The target is a bacterial protein of the VOC, or vicinal oxygen chelate, family. The site we are looking at is a patch where helices, a strand and several loops come together, and the binder is a nanobody.

Here is the target sequence: MTRGIDHIGMTVPSIEEATRFFKEAFEAQVSYDVQRPEQQPMEGEEVEQQLDLPSGRKIVHMRLLRLGNGPSIELFELAASPNQPTAGIADMGLHHFALYVDDIEEASERIQQAGGSLLSEPHPLAGVEDGEGNRGVYGKTPWGSLVELIVYPSGIDYPKDSEAKRWTPDKRE

And here is the starting nanobody: QVQLVESGGGLVQPGRSLRLSCAASGYTQNIYMMAWYRQAPGKQRELVASIFVTGTTQYADSVKGRFTISRDNGKNTVYLQMNSLKPEDTAVYYCNVINFNYWGQGTQVTVSS

Structure prediction before any mutation:
């Protein structure tokens, strides 16, 4: 039985810079490093097969972060800069994650102060997600990854034929 | 709006050096990460180097040890020192502010004997 998403993987240009951003913007906490820069890089045929790592690439740093009461983010840093830019909405695959925040105005300010950016002002949600005080906004990390801030205090207007309710992180008191 | 102006390109012989500059203006938000990309005819645009406001840098394998990216935060200007130039470095070089996806018009670098 699948119990849920344990973590999401993200390749970043620098784990130290990304960690600083996540700590400043979202109060992230370091769990541990799986691979440290002082160690021999992860590379070669076995790693290439196990991780679908393109031939000749090397992983020099891996770190697990916790973001509040939600799943972890597993950061990867390669020896040389990967191709950029980051994935956007129009690209296949994972392109963003969303963080439930208690105060979207405060969170919007923090992401910008930490070096990120917002694509708009926070705005009402739409459709079944529309409701009093329900708001969201998309932004970007300093290296261009898409992130979303969201809050829905009035809940979701689920259709009668819904098979599941949305999981919502508990408060971090 | 943000404007990015590149300069310093030109025609040089292999083994010589060039220094590119890119000045950012018209911004209303902090410029956290800047980059140099290049595009050769018929090829995709590729990342050459990037730099955080803190000075942390990243380089493509093809330029490591030969190119150096730097920035002057007071002027919001990024530089690319290109040493030991090779014919395969021939391209239009573009300046980019990564988290806002702003691009300059580019400066041509041609390396030939």

Both chains are numbered sequentially, with no antibody numbering scheme. On the target, the helices contribute Glu17, Arg20 and Ala114, and the strand contributes Lys140, Thr141 and Gly144. The loops supply Pro13 and Ser14, Ala79 to Pro82, Gly115 to Ser117, and Pro142 and Trp143.

Every structure and binding effect here is computed, so however plausible it seems, it is a prediction and not a measurement. Each mutant is built on the best design so far, the current lead, and compared with it. Mutations always refer to the nanobody.

When M33L and F52Y are introduced into the starting design, predicted binding declines sharply. Met33 in CDR1 rests on the target's Pro13 and Trp143, and Phe52 in CDR2 on its Pro13 and Glu17. The mutant cannot be placed reliably. A branched leucine or an added hydroxyl may fit this largely nonpolar spot poorly, but we cannot say which matters.

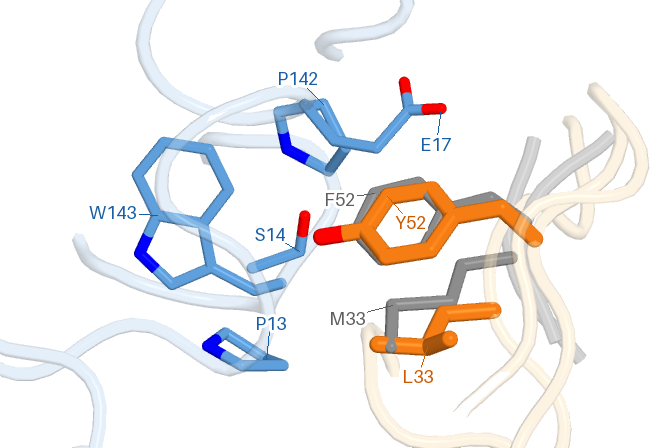
M33L and F52Y near the target's Pro13, Glu17 and Trp143, with old side chains gray, new ones orange and target residues blue. Throughout, dashed lines are the polar contacts of just the one model drawn; a bond that most other predictions lack is treated as absent in the text.

What Q29F and Q58E do to modelled binding is weaken it severely, leaving no dependable pose. Gln29 in CDR1 has no lasting contact, while Gln58 in CDR2 leans on the target's Pro13. Glutamate brings a negative charge toward an acidic neighborhood, a possible cause, though Q29F may contribute too.

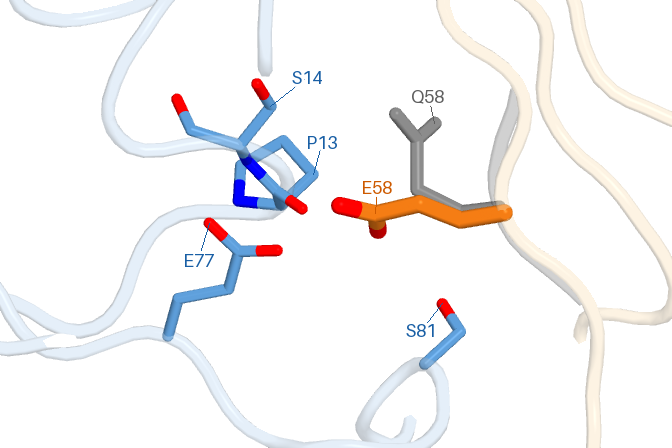
Q58E, with the mutant laid onto the earlier pose, near the target's Pro13, Glu77 and Ser81.

If I98Y is introduced alone, the predicted verdict is major impairment. Ile98 in CDR3 sits against the target's Trp143, and with tyrosine there, no convincing complex forms. The likely reading is that a large ring does not fit beside the tryptophan.

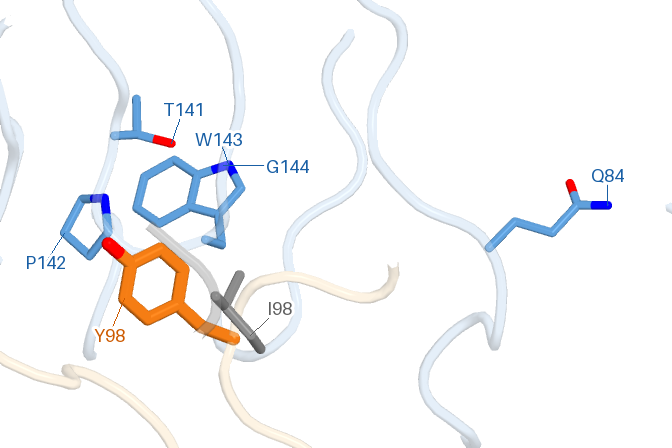
I98Y beside the target's Pro142, Trp143 and Gly144.

In silico, Q58N with I98Q should leave affinity about where it is. Asn58 keeps the contact with the target's Pro13, reaches Ser81 and hydrogen-bonds to the backbone of both. Gln98 gives up Trp143 and only grazes Gly115, Ser117 and Pro142. The binder's Asn99 shifts from Pro142 to Trp143, and its Met33 loses Pro13. Gains and losses may cancel, and the lead stays.

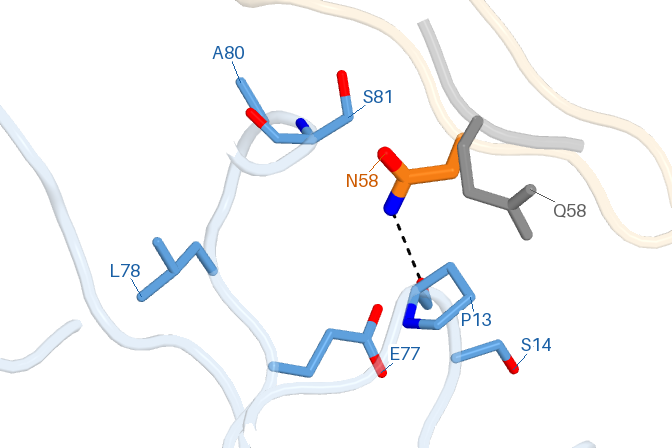
Q58N near the target's Pro13, Ala80 and Ser81.

When I98V and F100L are introduced, predicted binding improves, and this mutant becomes the current lead. Val98 retains the nonpolar contact with the target's Trp143, while Leu100 only brushes the Ser117 that Phe100 lay against. Smaller side chains may let CDR3 settle more comfortably, but neither gains a contact that would explain the result.

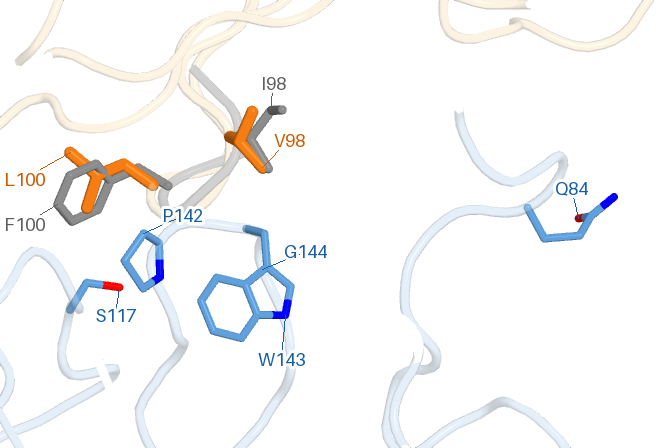
I98V and F100L near the target's Ser117, Pro142 and Trp143.

What T56E does to computed binding is weaken it drastically. Thr56 in CDR2 touches the target's Glu17 and hydrogen-bonds to it. Glutamate replaces that hydroxyl with a like charge, so repulsion is a natural explanation for the lack of a reliable pose.

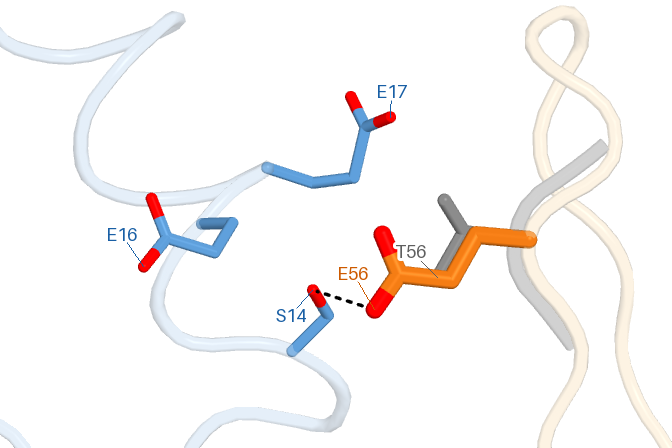
T56E near the target's Ser14, Glu16 and Glu17.

If Y32F and V98R are introduced, the predicted verdict is severe impairment, with no trustworthy pose. In the current lead, Tyr32 in CDR1 lies against the target's Arg20, Ala114 and Gly115 and hydrogen-bonds to the Gln113 backbone. Phenylalanine lacks the hydroxyl, and arginine puts a long, charged chain where valine meets Trp143. Either could be responsible.

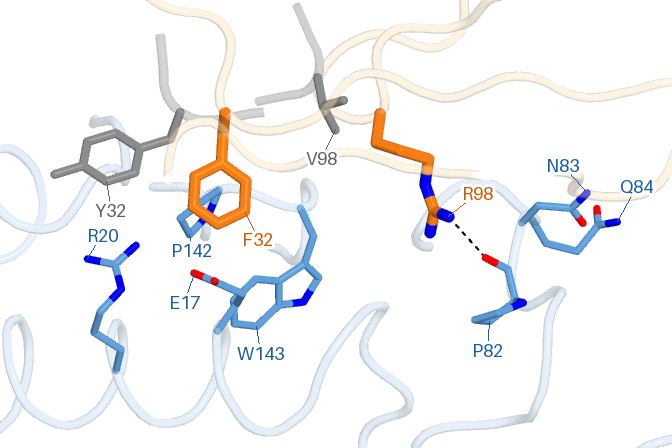
Y32F and V98R near the target's Arg20, Pro142 and Trp143.

In silico, V98Q with L100N should lower affinity. Gln98 trades the target's Trp143 for Pro142, and Asn100 holds no steady contact. The neighboring Asn99 loses Pro142 and its hydrogen bond to the Gly115 backbone. The binder's Gln58 gains backbone bonds to Pro13 and Leu78 and touches Ala80, but apparently that does not make up for the disturbed CDR3.

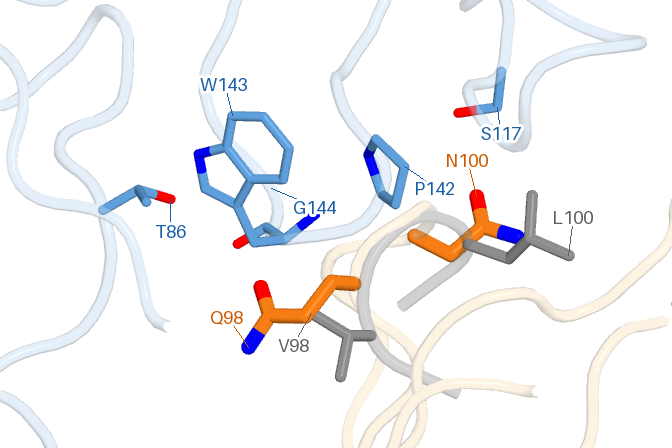
V98Q and L100N near the target's Ser117, Pro142 and Trp143.

When Y59A and L100I are introduced, predicted binding declines. Position 59 in CDR2 bonds to the target's Ser81 through its backbone, which alanine still does, and Ile100 skims Ser117 just as leucine does. The contacts do not explain this loss.

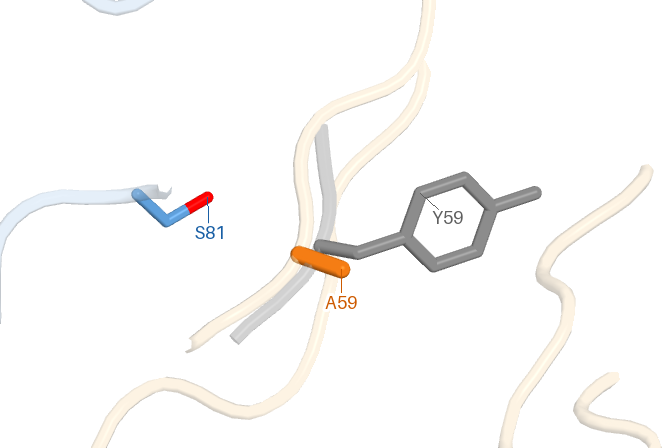
Y59A beside the target's Ser81.

What M33F does to modelled binding is strengthen it, and this mutant becomes the current lead. Phenylalanine meets the same target residues as methionine, Pro13, Pro142 and Trp143, and the binder's Phe52 now reaches Trp143 too. A flat aromatic ring plausibly suits these proline and tryptophan rings better than a flexible chain does. With just one mutation, the credit is clear.

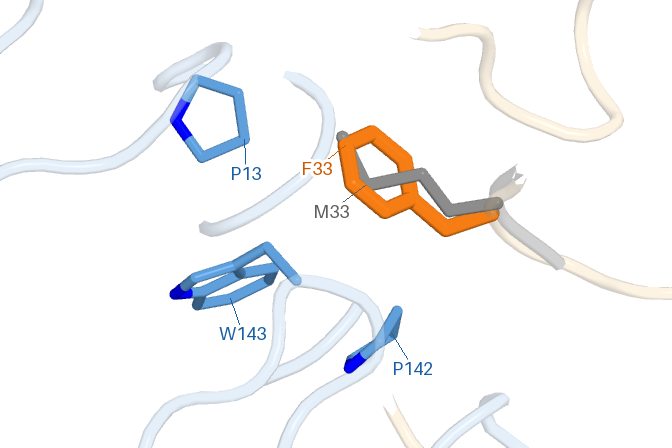
M33F among the target's Pro13, Pro142 and Trp143.

If F33V and Y59H are introduced, the predicted verdict is heavy impairment. Val33 keeps the target's Pro142 but loses Pro13 and Trp143, while His59 preserves the backbone bond to Ser81. That points toward valine being too short, although the histidine may add to the cost.

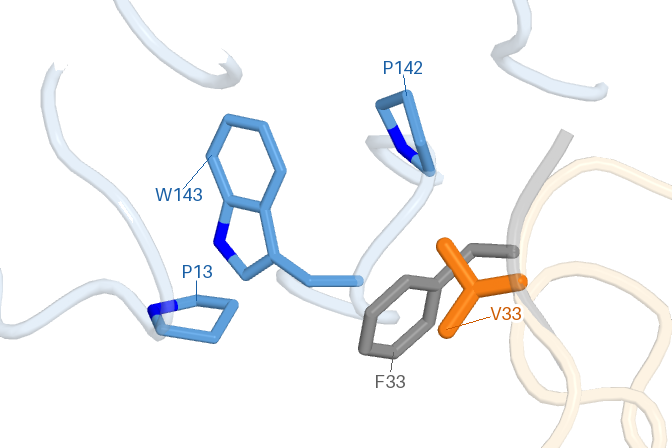
F33V with the target's Pro13, Pro142 and Trp143.

In silico, T54R with N99T should lower affinity greatly, and no reliable pose emerges. Thr54 in CDR2 hydrogen-bonds to the target's Glu17. Arginine might pair with that acid, but it also brings positive charge near Arg20. Asn99 bonds to the Gly115 backbone and to Ser117 and touches Pro142, an arrangement that branched threonine may not reproduce. We cannot separate the effects.

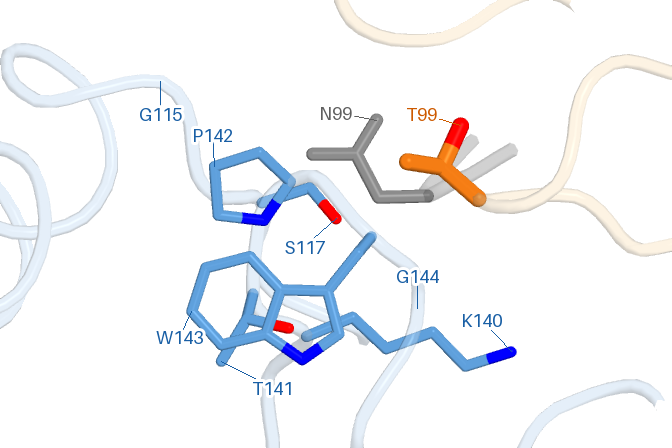
N99T near the target's Gly115, Ser117, Thr141 and Pro142.

When Y32H and T54H are introduced, predicted binding improves, and both are carried forward in the current lead. His32 bonds to the backbone of the target's Ala114, where tyrosine used Gln113, and adds Pro142 to its contacts with Ala114 and Gly115. His54 touches and hydrogen-bonds to both Glu17 and Arg20, where threonine reached only Glu17. Histidine can both donate and accept hydrogen bonds, which may suit that oppositely charged pair.

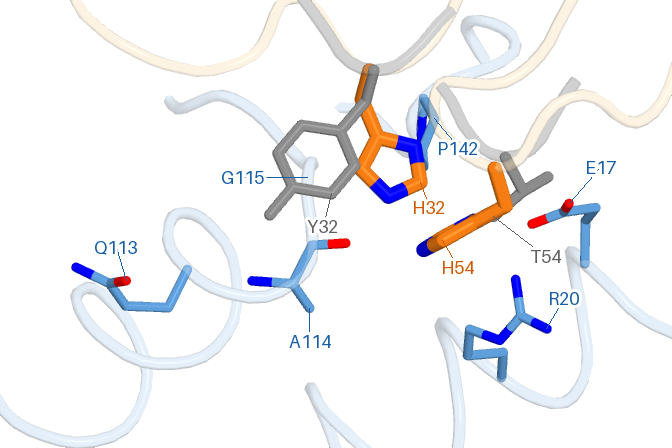
Y32H and T54H near the target's Glu17, Arg20, Ala114 and Pro142.

What H54T and Y59F do to computed binding is leave it about as is, so the lead is unchanged. Thr54 keeps the target's Glu17 and loses Arg20, while Phe59 maintains the backbone pairing with Ser81 and adds a further hydrogen bond to it. Perhaps the Arg20 contact is dispensable and His32 carried the earlier gain, or perhaps Phe59 compensates.

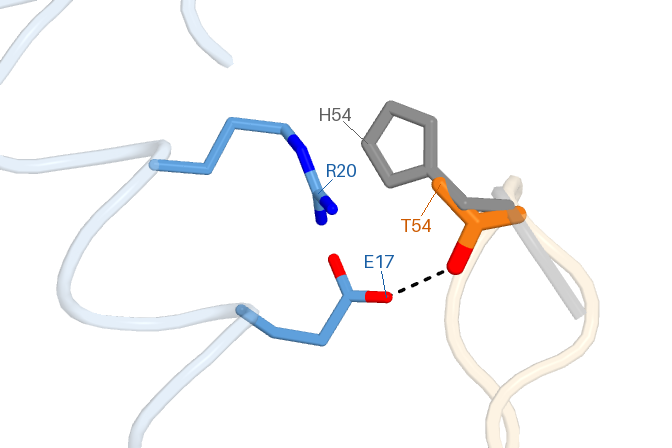
H54T beside the target's Glu17 and Arg20.

If F52N and N99Y are introduced, the predicted verdict is severe impairment, without a credible pose. F52N removes the ring that spans the target's Pro13, Glu17 and Trp143. N99Y replaces a small amide that, in this lead, bonds to the backbones of Gly115 and Thr141. Either loss could plausibly unseat the binder.

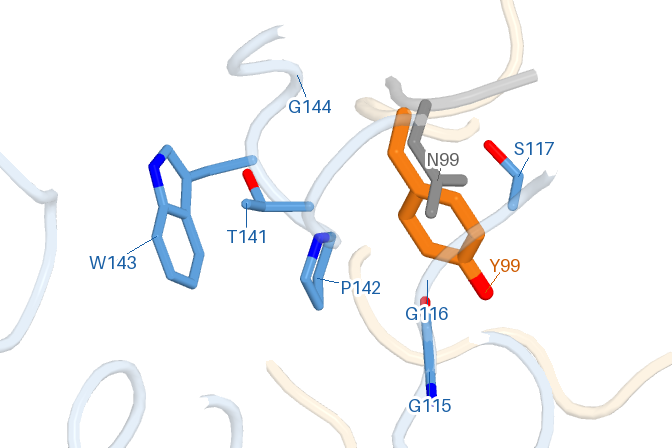
N99Y, with the mutant laid onto the earlier pose, near the target's Gly115, Ser117 and Thr141.

In silico, F33V with Y59I should lower affinity. Once again, valine reaches only the target's Pro142. Ile59 loses the backbone bond to Ser81 and hardly meets that residue, and the framework's Lys64 lets go of the Ala79 backbone. Both areas may contribute to the decline.

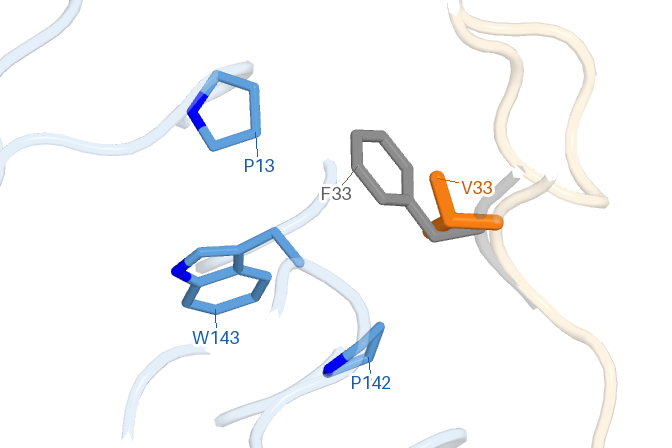
F33V near the target's Pro13, Pro142 and Trp143.

When H32R and F33V are introduced, predicted binding declines steeply, and the mutant cannot be positioned with confidence. Arginine replaces the compact ring lying against the target's Ala114, Gly115 and Pro142, and may be repelled by Arg20. Valine removes the neighboring ring as well, so the arginine cannot be blamed alone.

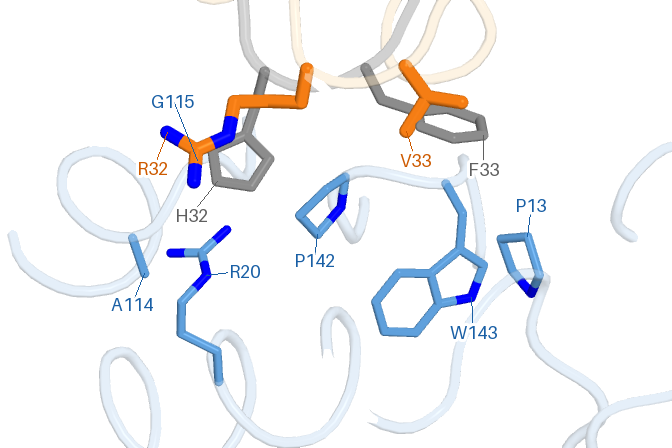
H32R and F33V near the target's Arg20, Ala114, Pro142 and Trp143.

What T56V and N99Y do to modelled binding is weaken it greatly. Val56 still touches the target's Glu17 but has no hydroxyl to bond with. Tyr99 keeps only a contact with Ser117, losing Pro142 and the hydrogen bonds to Gly115, Thr141 and Ser117. Filling the space, it seems, is no substitute for these polar links.

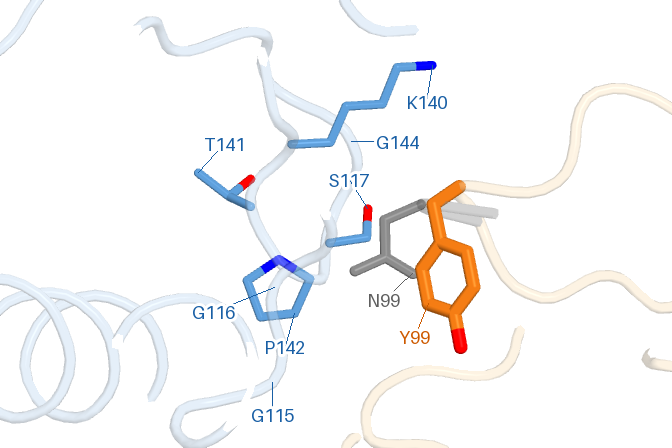
N99Y near the target's Gly115, Ser117, Thr141 and Pro142.

The best design overall carries Y32H, M33F, T54H, I98V and F100L. It is predicted to bind far better than the starting nanobody, with a confidently modelled interface.

Here is its sequence: QVQLVESGGGLVQPGRSLRLSCAASGYTQNIHFMAWYRQAPGKQRELVASIFVHGTTQYADSVKGRFTISRDNGKNTVYLQMNSLKPEDTAVYYCNVVNLNYWGQGTQVTVSS

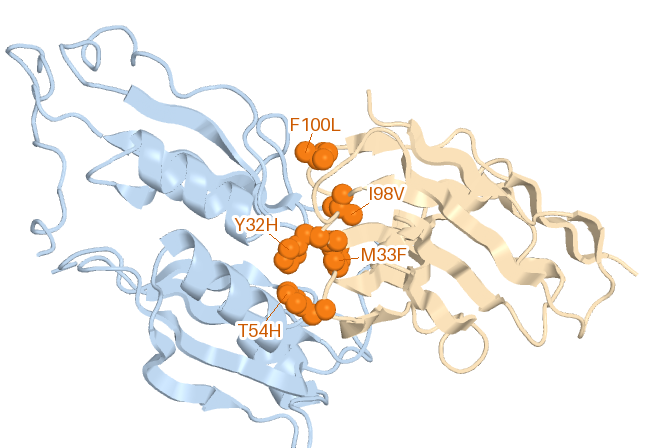
The whole final complex, with the target pale blue, the binder pale orange and the side chains that differ from the start as orange spheres.

So what does this target want? The predictions favor aromatic rings against its Pro13, Pro142 and Trp143, supplied by the binder's Phe33 and Phe52, with a compact nonpolar residue such as Val98 beside the tryptophan. The clearest evidence for a gain is at position 33.

Around that center, they favor modestly sized hydrogen-bonding side chains: His32 at the target's Ala114 backbone, Thr56 and either histidine or threonine at 54 facing Glu17, and Asn99 at the Gly115 and Thr141 backbones. Position 59 holds Ser81 through its backbone, with tyrosine or phenylalanine faring best, while Gln58 at Pro13 and Lys64 at Ala79 complete the interface.

The clearest things to avoid are an acid at 56, opposite Glu17, and a bulky tyrosine at 98. Shrinking 33 to valine, replacing Phe52 or Asn99, and adding arginine at 32, 54 or 98 are also predicted to fare poorly, though we see those only alongside other mutations.